The target was the ribosomal processing cysteine protease Prp from Oscillospiraceae. Its modelled binding site covered one face of a helix, a neighboring strand and the loop joining them, and the binder was a nanobody (VHH).

Target sequence: MITAEFFLQGERFSGVSVRGHAGYAAYGHDVVCASVTSAVELVANGITEILKIPASVGAFENEVRIDLPDDLPVEAEQFLKALRLHLELLKQDYPENLRLTDTEV

Starting nanobody: EVQLVESGGGLVQPGRSLTLSCAASGFTVSDVWMGWYRQAPGKQRELVAAIIDDRTAYADSVKGRFTISRDNAKNSIYLQMNSLRPEDTALYYCARKDPRRGWLGFVWGQGTQVTVSS

In silico complex, binder last:
């Protein structure tokens, strides 16, 4: 079970936390983990390497986290919105493997 | 080979200032995301400050007191720490995010200890 938690300040995305090991034992075990990992990496690289925004991007024990700077640059937020949509669509195909939540911060 | 070497840590009294340095080799600091992290005993490593291009970001706990900067001629980044508090006591790490090393591929230094004691 992978859990993706999106953080909001009002109507604006401020970050995302992706936790858990993609530890399903059936078919698609590597597919869900690979899909989420690739999408998170794409978003993190888009924000830091393309937009040159100094977002917090790091891996901790069982968590990968992206936090935007306090001014919540609109261009960086668009990457988080894209990730939110992407993971929602992935969840429709793999509902037992991916959990999505949105949290006001 | 890519290396990050932190220096400038030490024992200081509360309210004083300290400057940390991170010398980089094997890449150019102006081209990439660079950050300072810290880890207090028994806690997880946390971001303190980050810089990419001319833009900077800070953790709320240090905003207004700490300043990250880059010196391209010395291929180094710095952390100016003012108004130090006992809760700033930690091992401070310089970091680079490297997209070429796989998923989020961070390169870390060995850290430099900052101790703020009353």
């Amino acid at each position: 079970m992978i859990t993706a938690e999106f953080f909001l300040q009002g109507e604006r995305f401020s970050g995302v936390s992706v936790r858990g090991h993609a530890g399903y034992a059936a078919y698609g075990h590597d597919v869900v983990c690979a899909s989420v990992t690739s999408a998170v990496e794409l978003v993190a690289n888009g924000i830091t390497e393309i937009l040159k925004i100094p977002a917090s991007v790091g891996a901790f024990e069982n968590e990968v986290r992206i936090d935007l700077p306090d001014d919540l640059p609109v261009e960086a937020e668009q990457f988080l919105k894209a990730l939110r949509l992407h993971l929602e669509l992935l969840k429709q195909d793999y509902p037992e493997n991916l959990r999505l939540t949105d949290t006001e911060v | 080979e890519v290396q990050l070497v932190e220096s400038g840590g030490g024992l200081v009294q509360p309210g004083r200032s300290l400057t940390l340095s991170c010398a980089a080799s094997g890449f150019t600091v102006s081209d990439v995301w660079m950050g300072w992290y810290r880890q207090a005993p028994g806690k997880q490593r946390e971001l303190v400050a980050a810089i990419i291009d001319d833009r900077t970001a800070y953790a709320d706990s240090v905003k207004g007191r700490f300043t990250i900067s880059r010196d391209n001629a010395k291929n180094s980044i710095y952390l100016q720490m003012n108004s130090l508090r006992p809760e700033d006591t930690a091992l401070y790490y310089c970091a680079r995010k490297d997209p070429r090393r796989g998923w989020l591929g961070f390169v870390w230094g060995q850290g430099t200890q900052v101790t703020v004691s009353s």

Residues are numbered sequentially along each chain, not by an antibody scheme. All structures and binding effects described here were computed, not measured.

In the starting model, the nanobody's CDR3 met the target helix from Thr37 to Glu49, while CDR2 covered the target loop at Lys52, Ile53 and Pro54. Binder Trp33 and Tyr37 made hydrogen bonds to the target backbone at Ala55 and Val57. Each design was compared with the parent sequence, meaning the best one found up to that point.

## Design 1: W103H

The CDR3 mutation W103H was predicted to be tolerated, without a gain, and was not kept. Binder Trp103 had rested against target Thr37, Glu41 and Val64. The smaller, more polar histidine instead touched target Tyr24 and hydrogen bonded to Glu41, which may have made up for the lost packing.

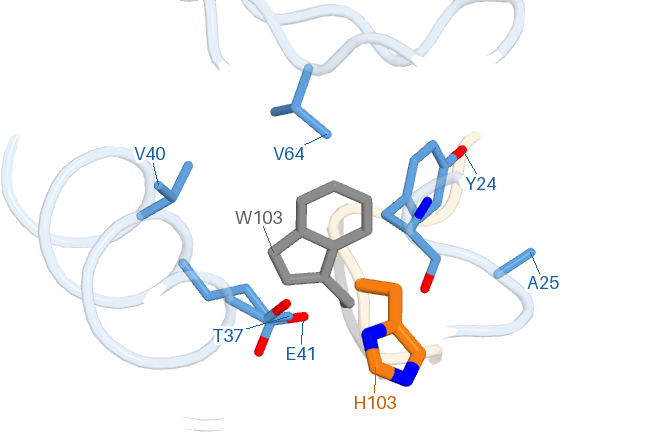
W103H, with the old side chain in gray, the new one in orange and target residues, including Tyr24, Thr37, Glu41 and Val64, in blue. Each close-up shows one of several predicted models, with close polar atoms joined by dashes; only those that persist from model to model count as bonds in the text.

## Design 2: K97Q

K97Q, also in CDR3, was predicted to impair binding severely. Binder Lys97 had formed a salt bridge with target Glu49, hydrogen bonded to Asn45 and Thr48, and lain against Ala44 and Val57. The variant could not be placed reliably on the target. Glutamine is shorter and neutral, so the loss of reach or charge was a likely cause. Lysine stayed.

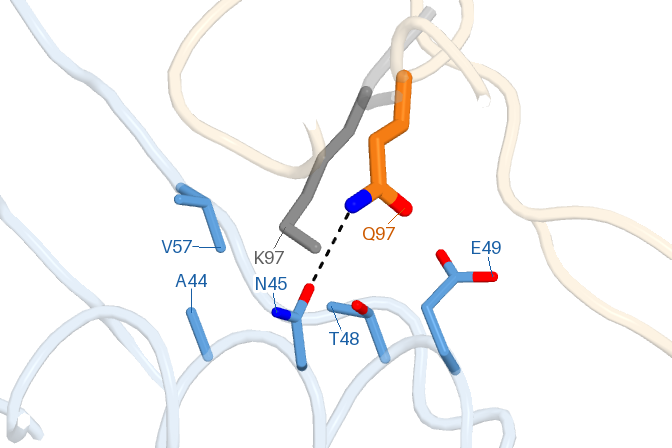
K97Q among target Ala44, Asn45, Thr48, Glu49 and Val57.

## Design 3: L104F

L104F in CDR3 left predicted binding about the same, and the parent sequence stood. Whereas leucine had contacted target Val57, phenylalanine also reached Val40, Glu41, Ala44, Ala59 and Val64, and its backbone hydrogen bonded to Glu41. There was evidently room for a ring between helix and strand, but the contacts did not explain why filling it brought no benefit.

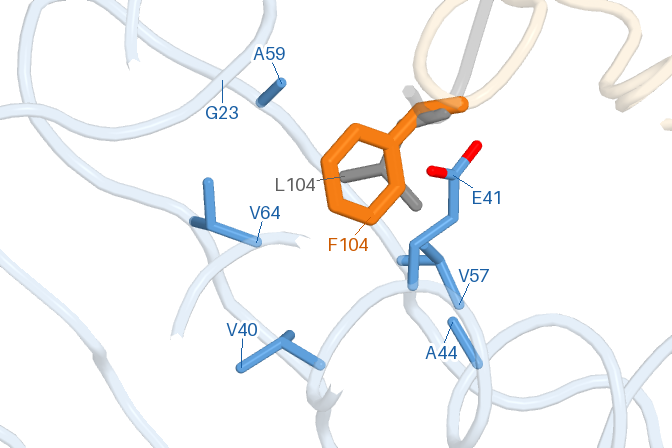
L104F with target Val40, Glu41, Ala44, Val57, Ala59 and Val64.

## Design 4: I52W

The CDR2 mutation I52W gave a large predicted loss and was dropped. Binder Ile52 had fitted against target Lys52, Ile53 and Pro54, and no dependable complex emerged with tryptophan there. The broad, rigid indole was probably a poor match for the shape of this loop.

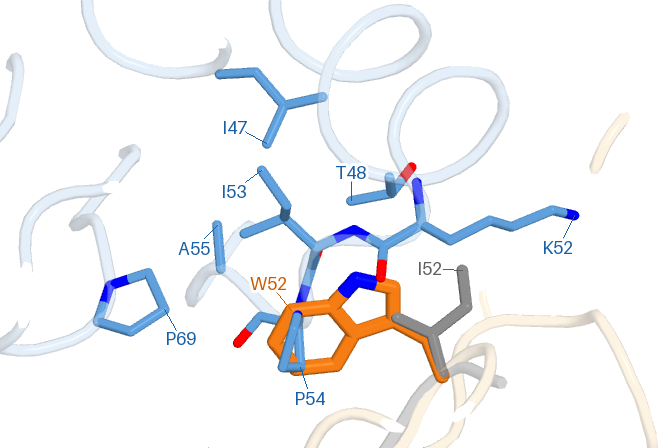
I52W laid onto the earlier design's pose, near target Thr48, Lys52, Ile53 and Pro54.

## Design 5: F106I

F106I in CDR3 was predicted to be neutral and was not carried forward. The phenyl ring had covered target Val57 and Gly58, whereas isoleucine only grazed Val57. Other contacts shifted too: the hydrogen bond to target Thr48 passed from binder Lys97 to Trp103, which also exchanged target Thr37 for Ala44. This rearrangement may have compensated for the smaller side chain.

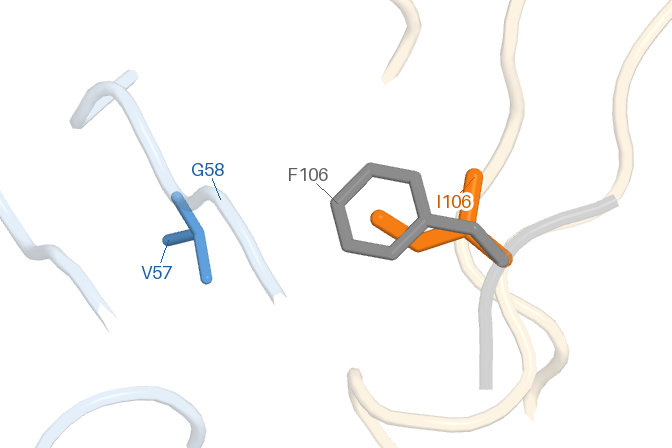
F106I beside target Val57 and Gly58.

## Design 6: A50I/I51W/W103Y

A50I/I51W/W103Y was predicted to be highly damaging and was discarded. In CDR2, Ala50 had contacted target Pro54 and Ile51 had only brushed it, while Trp103 in CDR3 had met target Thr37, Glu41 and Val64. The variant had no trustworthy placement. Added bulk may have distorted CDR2, although no single mutation could be blamed.

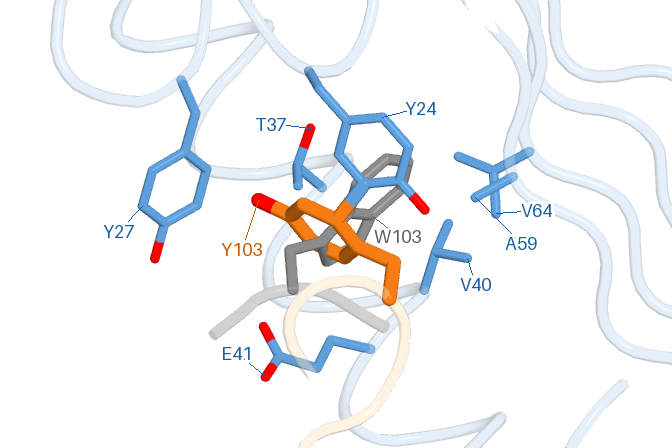
W103Y with target Tyr24, Thr37, Glu41 and Val64.

## Design 7: W103A

W103A was predicted to improve binding, and this design became the parent sequence. Alanine gave up the tryptophan's packing against target Thr37, Glu41 and Val64, leaving only marginal contact with Glu41 and Asn45. The contacts did not account for the gain. One possibility is that a small residue let this version of CDR3 settle more easily against the helix.

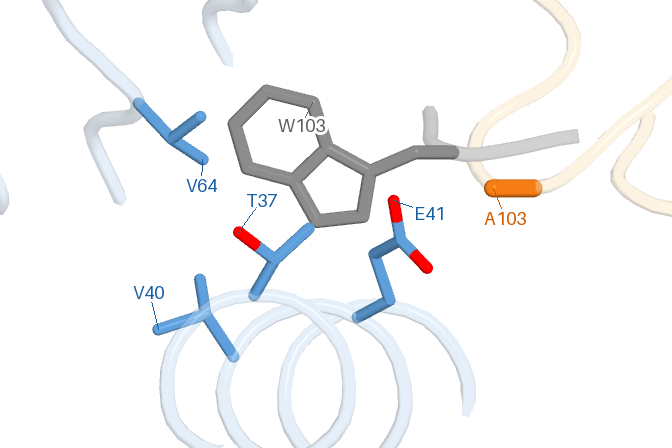
W103A facing target Thr37, Val40, Glu41 and Val64.

## Design 8: R55Y/A57N/L104H

R55Y/A57N/L104H brought a predicted loss and was not kept. Both new CDR2 residues stayed on target Pro54, and binder Asn57 added a hydrogen bond to its backbone. Binder Pro99 also gained a backbone hydrogen bond to target Asn45. However, binder His104 scarcely reached target Glu41 and lost the leucine's contact with Val57. That missing nonpolar contact may have outweighed the new bonds, though it was not tested separately.

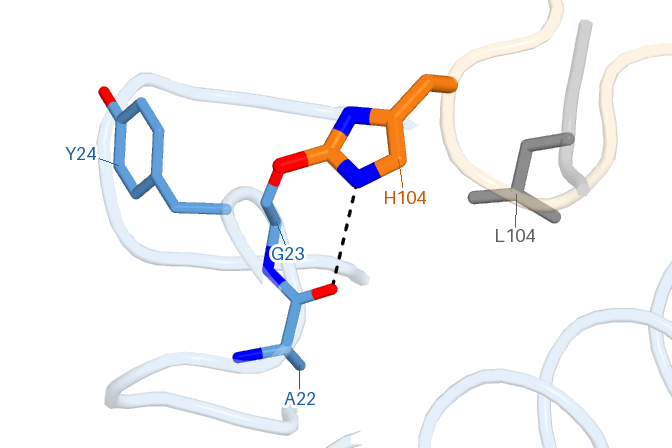
L104H, with the old binder laid onto the new pose, near target Ala22, Gly23 and Tyr24.

## Design 9: A57V/K97N/F106L

A57V/K97N/F106L was predicted to impair binding greatly, so the parent sequence remained. Binder Ala57 had touched target Pro54 and Pro69, and binder Phe106 had lain on target Val57 and Ala59. The new complex was too uncertain to interpret. As in design 2, a neutral amide replaced the lysine that paired with target Glu49, making K97N the leading suspect.

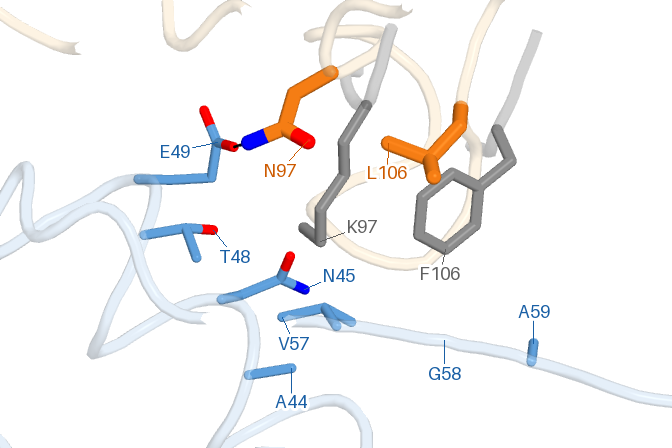
K97N and F106L with target Asn45, Thr48, Glu49, Val57 and Ala59.

## Design 10: R55G

R55G in CDR2 was predicted to be damaging and was set aside. Binder Arg55 had leaned on target Pro54, which glycine hardly reached. Removing the side chain took away packing surface and may also have made the CDR2 turn more flexible.

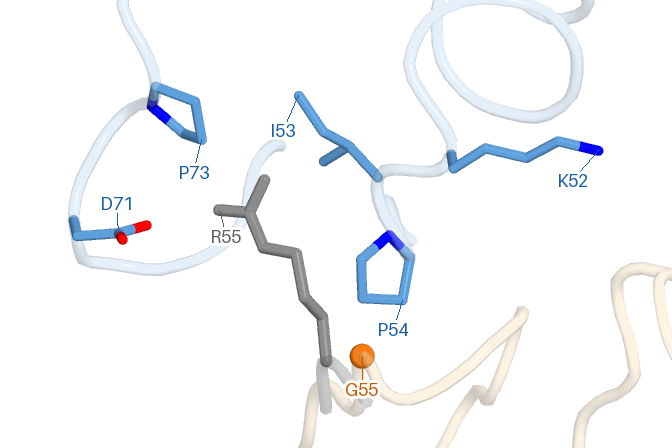
R55G near target Lys52, Ile53, Pro54 and Asp71.

## Design 11: I52P

A large predicted loss followed from I52P, and isoleucine was retained. No convincing binding mode replaced the one in which binder Ile52 met target Lys52, Ile53 and Pro54. Proline restricts the backbone and lacks an amide hydrogen, so it may have disturbed the shape of CDR2 as well as its packing.

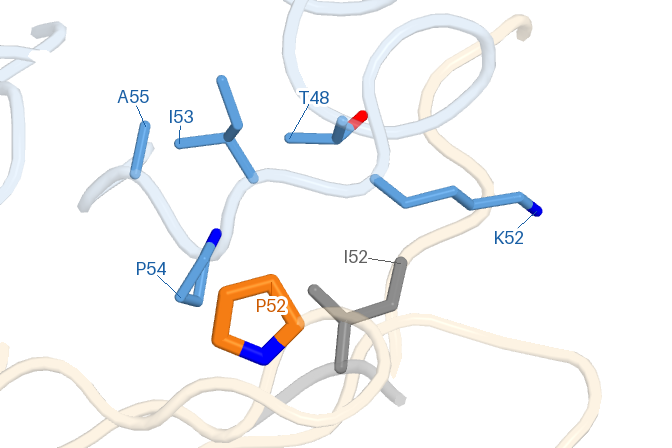
I52P laid onto the earlier design's pose, beside target Lys52, Ile53 and Pro54.

## Design 12: I52L

I52L was predicted to impair binding and was not adopted. Leucine kept contact with target Lys52 and Pro54 but lost Ile53, and binder Phe106 came away from target Ala59. Because leucine and isoleucine differ in branching and not in size, the result suggested that this position depended on shape as well as hydrophobicity.

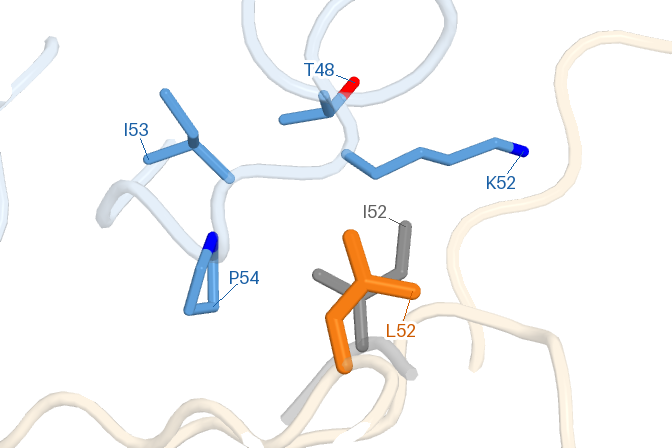
I52L against target Thr48, Lys52, Ile53 and Pro54.

## Design 13: W33A/T56I/L104Y

W33A/T56I/L104Y, spanning all three CDRs, was predicted to be severely damaging and was rejected. Binder Trp33 had covered target Thr48 and Pro54 and hydrogen bonded to the Ala55 backbone. Binder Thr56 had only skimmed target Pro54, and binder Leu104 had met target Glu41 and Val57. The variant could not be positioned with confidence. Alanine can replace neither the indole's surface nor its hydrogen bond, so W33A was a plausible cause, but the other mutations may have contributed.

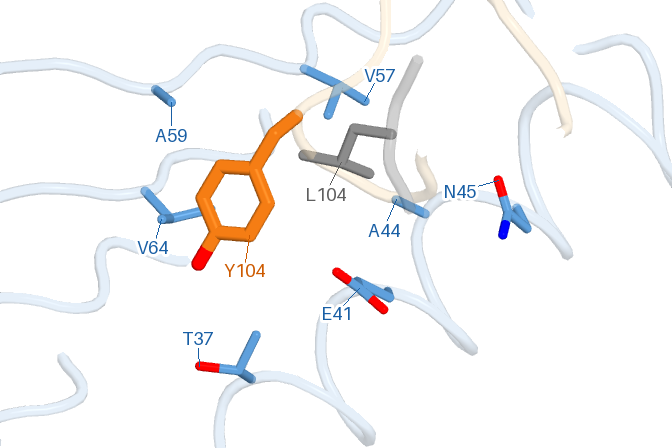
L104Y among target Glu41, Ala44, Val57, Ala59 and Val64.

## Design 14: W33Y/P99D/F106R

W33Y/P99D/F106R produced a predicted loss and went no further. Binder Tyr33 preserved the tryptophan's contacts, including the bond to the target Ala55 backbone, and binder Arg106 kept target Val57 but not Ala59. Binder Asp99 lost the proline's hold on target Asn45 and Glu49, and binder Lys97 left target Thr48, despite some new packing elsewhere in CDR3. An acid near target Glu49 may have been repelled, although that effect was not isolated.

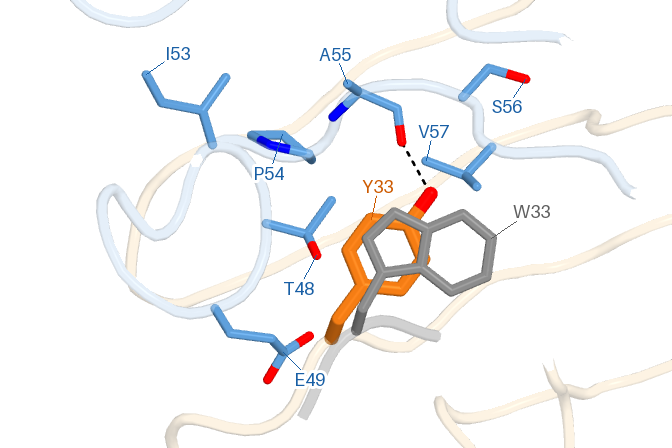
W33Y with target Thr48, Pro54 and Ala55.

## Design 15: A57L

The CDR2 mutation A57L was predicted to be advantageous and joined W103A in the parent sequence. Leucine kept the alanine's contacts with target Pro54 and Pro69 and extended to Ala55 and Ser56. The longer nonpolar side chain appeared to fill unused space there, enough to offset binder Phe106 losing contact with target Ala59.

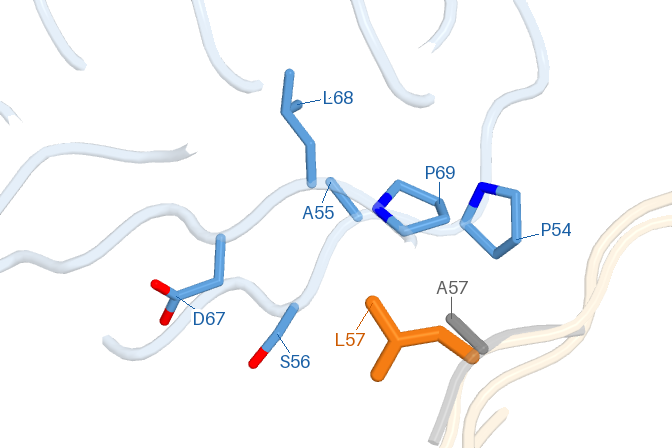
A57L among target Pro54, Ala55, Ser56 and Pro69.

## Design 16: D53Y/K97R/A103W

D53Y/K97R/A103W gave a predicted gain, and all three mutations were carried forward. In CDR2, Tyr53 lay against target Lys52, which aspartate had barely reached; aromatic rings can pack well along a lysine's carbon chain. Binder Arg97 kept the positive charge and the hydrogen bonds to target Asn45 and Thr48, but not the Glu49 salt bridge.

The restored binder Trp103 again met target Thr37, Glu41 and Val64, now with a hydrogen bond to the Thr37 backbone. Since removing it had helped in design 7, its value may have depended on its neighbors. The gain could not be assigned to any one mutation.

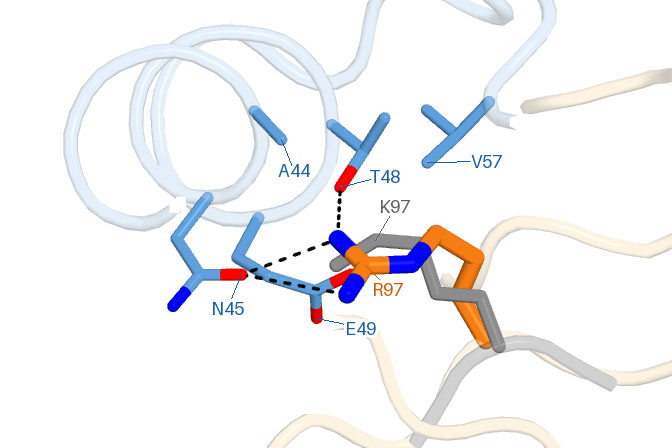
K97R facing target Asn45, Thr48, Glu49 and Val57.

## Design 17: Y53D/L57A/L104I

Y53D/L57A/L104I was predicted to impair binding, leaving the parent sequence in place. Binder Asp53 had little contact with target Lys52, and binder Ala57 no longer reached target Ala55 or Ser56. Binder Ile104 stayed on target Val57 but traded Val64 for Ala59. Binder Ala50 gained target Pro54, while binder Arg55 lost target Ile53. Thinner packing at the two reverted CDR2 positions was a likely contributor.

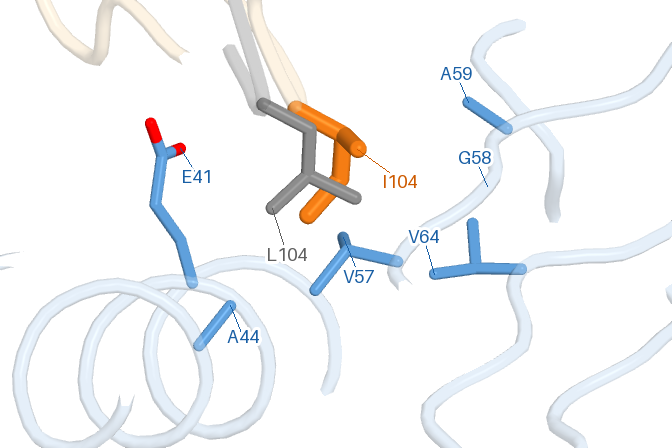
L104I near target Glu41, Val57, Ala59 and Val64.

## Design 18: L57A

L57A alone was predicted to be damaging, so leucine stayed. Alanine still touched target Pro54 and Pro69 but gave up Ala55 and Ser56. This mirrored design 15 and supported the value of the leucine's reach in a second sequence background.

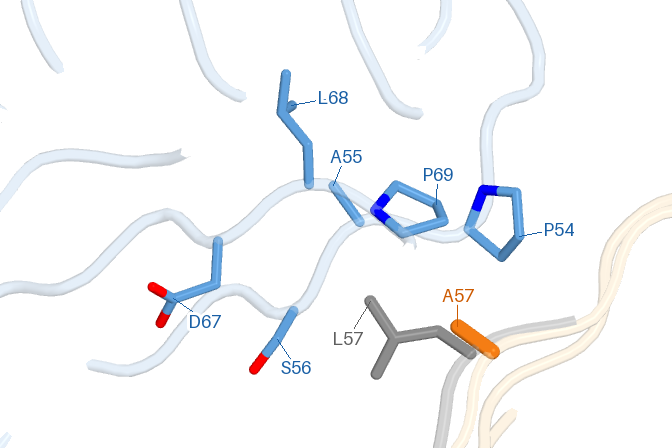
L57A with target Pro54, Ala55, Ser56 and Pro69.

## Design 19: Y53D/L104I/F106Q

Y53D/L104I/F106Q resulted in a predicted loss and was not kept. Binder Gln106 hydrogen bonded to the target backbone at Val57 and Ala59, but binder Ile104 moved from target Val57 and Val64 toward Thr37 and Glu41. Binder Asp53 largely lost target Lys52, and binder Arg97 lost its bond to target Thr48. As in design 8, new hydrogen bonds apparently did not repay the contacts given up.

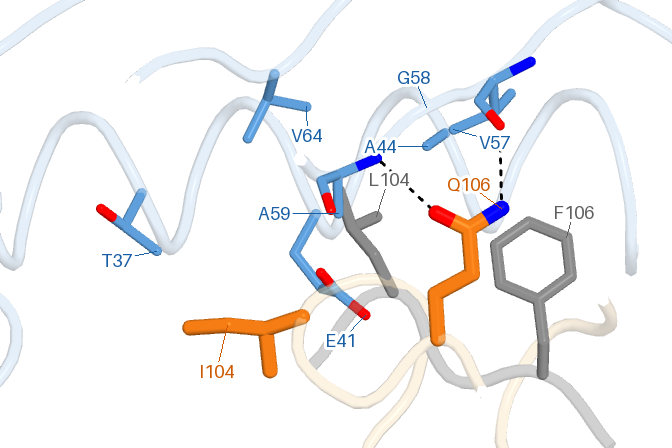
L104I and F106Q with target Thr37, Glu41, Val57, Ala59 and Val64.

## What the predictions favored

Design 16 was the best overall, differing from the start by D53Y/A57L/K97R. It was predicted to bind far better than the starting nanobody, with moderate confidence in the modelled interface.

Final nanobody: EVQLVESGGGLVQPGRSLTLSCAASGFTVSDVWMGWYRQAPGKQRELVAAIIYDRTLYADSVKGRFTISRDNAKNSIYLQMNSLRPEDTALYYCARRDPRRGWLGFVWGQGTQVTVSS

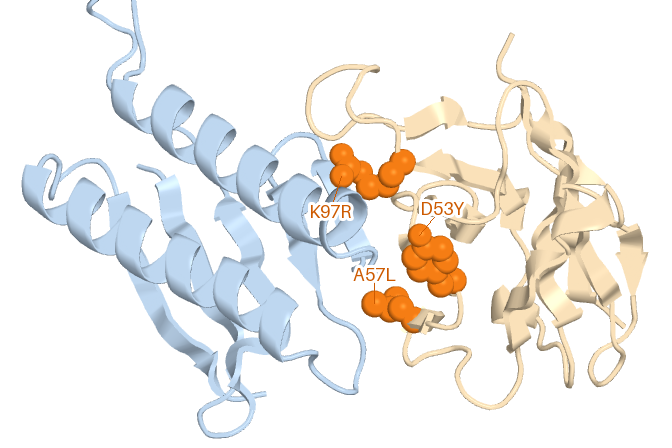
The whole final complex, with the target in pale blue, the binder in pale orange and the side chains that differ from the start as orange spheres.

Around target Lys52 to Ser56, the predictions favored closely fitted packing from CDR2. Binder position 52 preferred isoleucine to leucine, tryptophan or proline, and position 55 preferred arginine to glycine. Leucine at binder position 57 was the best-supported improvement, whereas tyrosine at 53 was favored only in combination.

At the target helix, the models favored a long, positively charged hydrogen bond donor at binder position 97, reaching target Asn45 and Thr48, with binder Pro99 alongside. Binder position 103 was permissive, accepting tryptophan, histidine or alanine. Near target Val57, hydrophobic residues suited binder positions 104 and 106. The best design also kept binder Trp33 and Tyr37 bonded to the target backbone and binder Lys63 paired with target Asp70, though none of these was tested alone.

The changes to avoid, on these predictions, were a neutral amide at binder position 97, a different shape at 52, and trimming the side chains at 55 or 57. Combined mutations argued less firmly against alanine at 33, added bulk at 50 and 51, an acid at 99, and polar replacements at 104 and 106.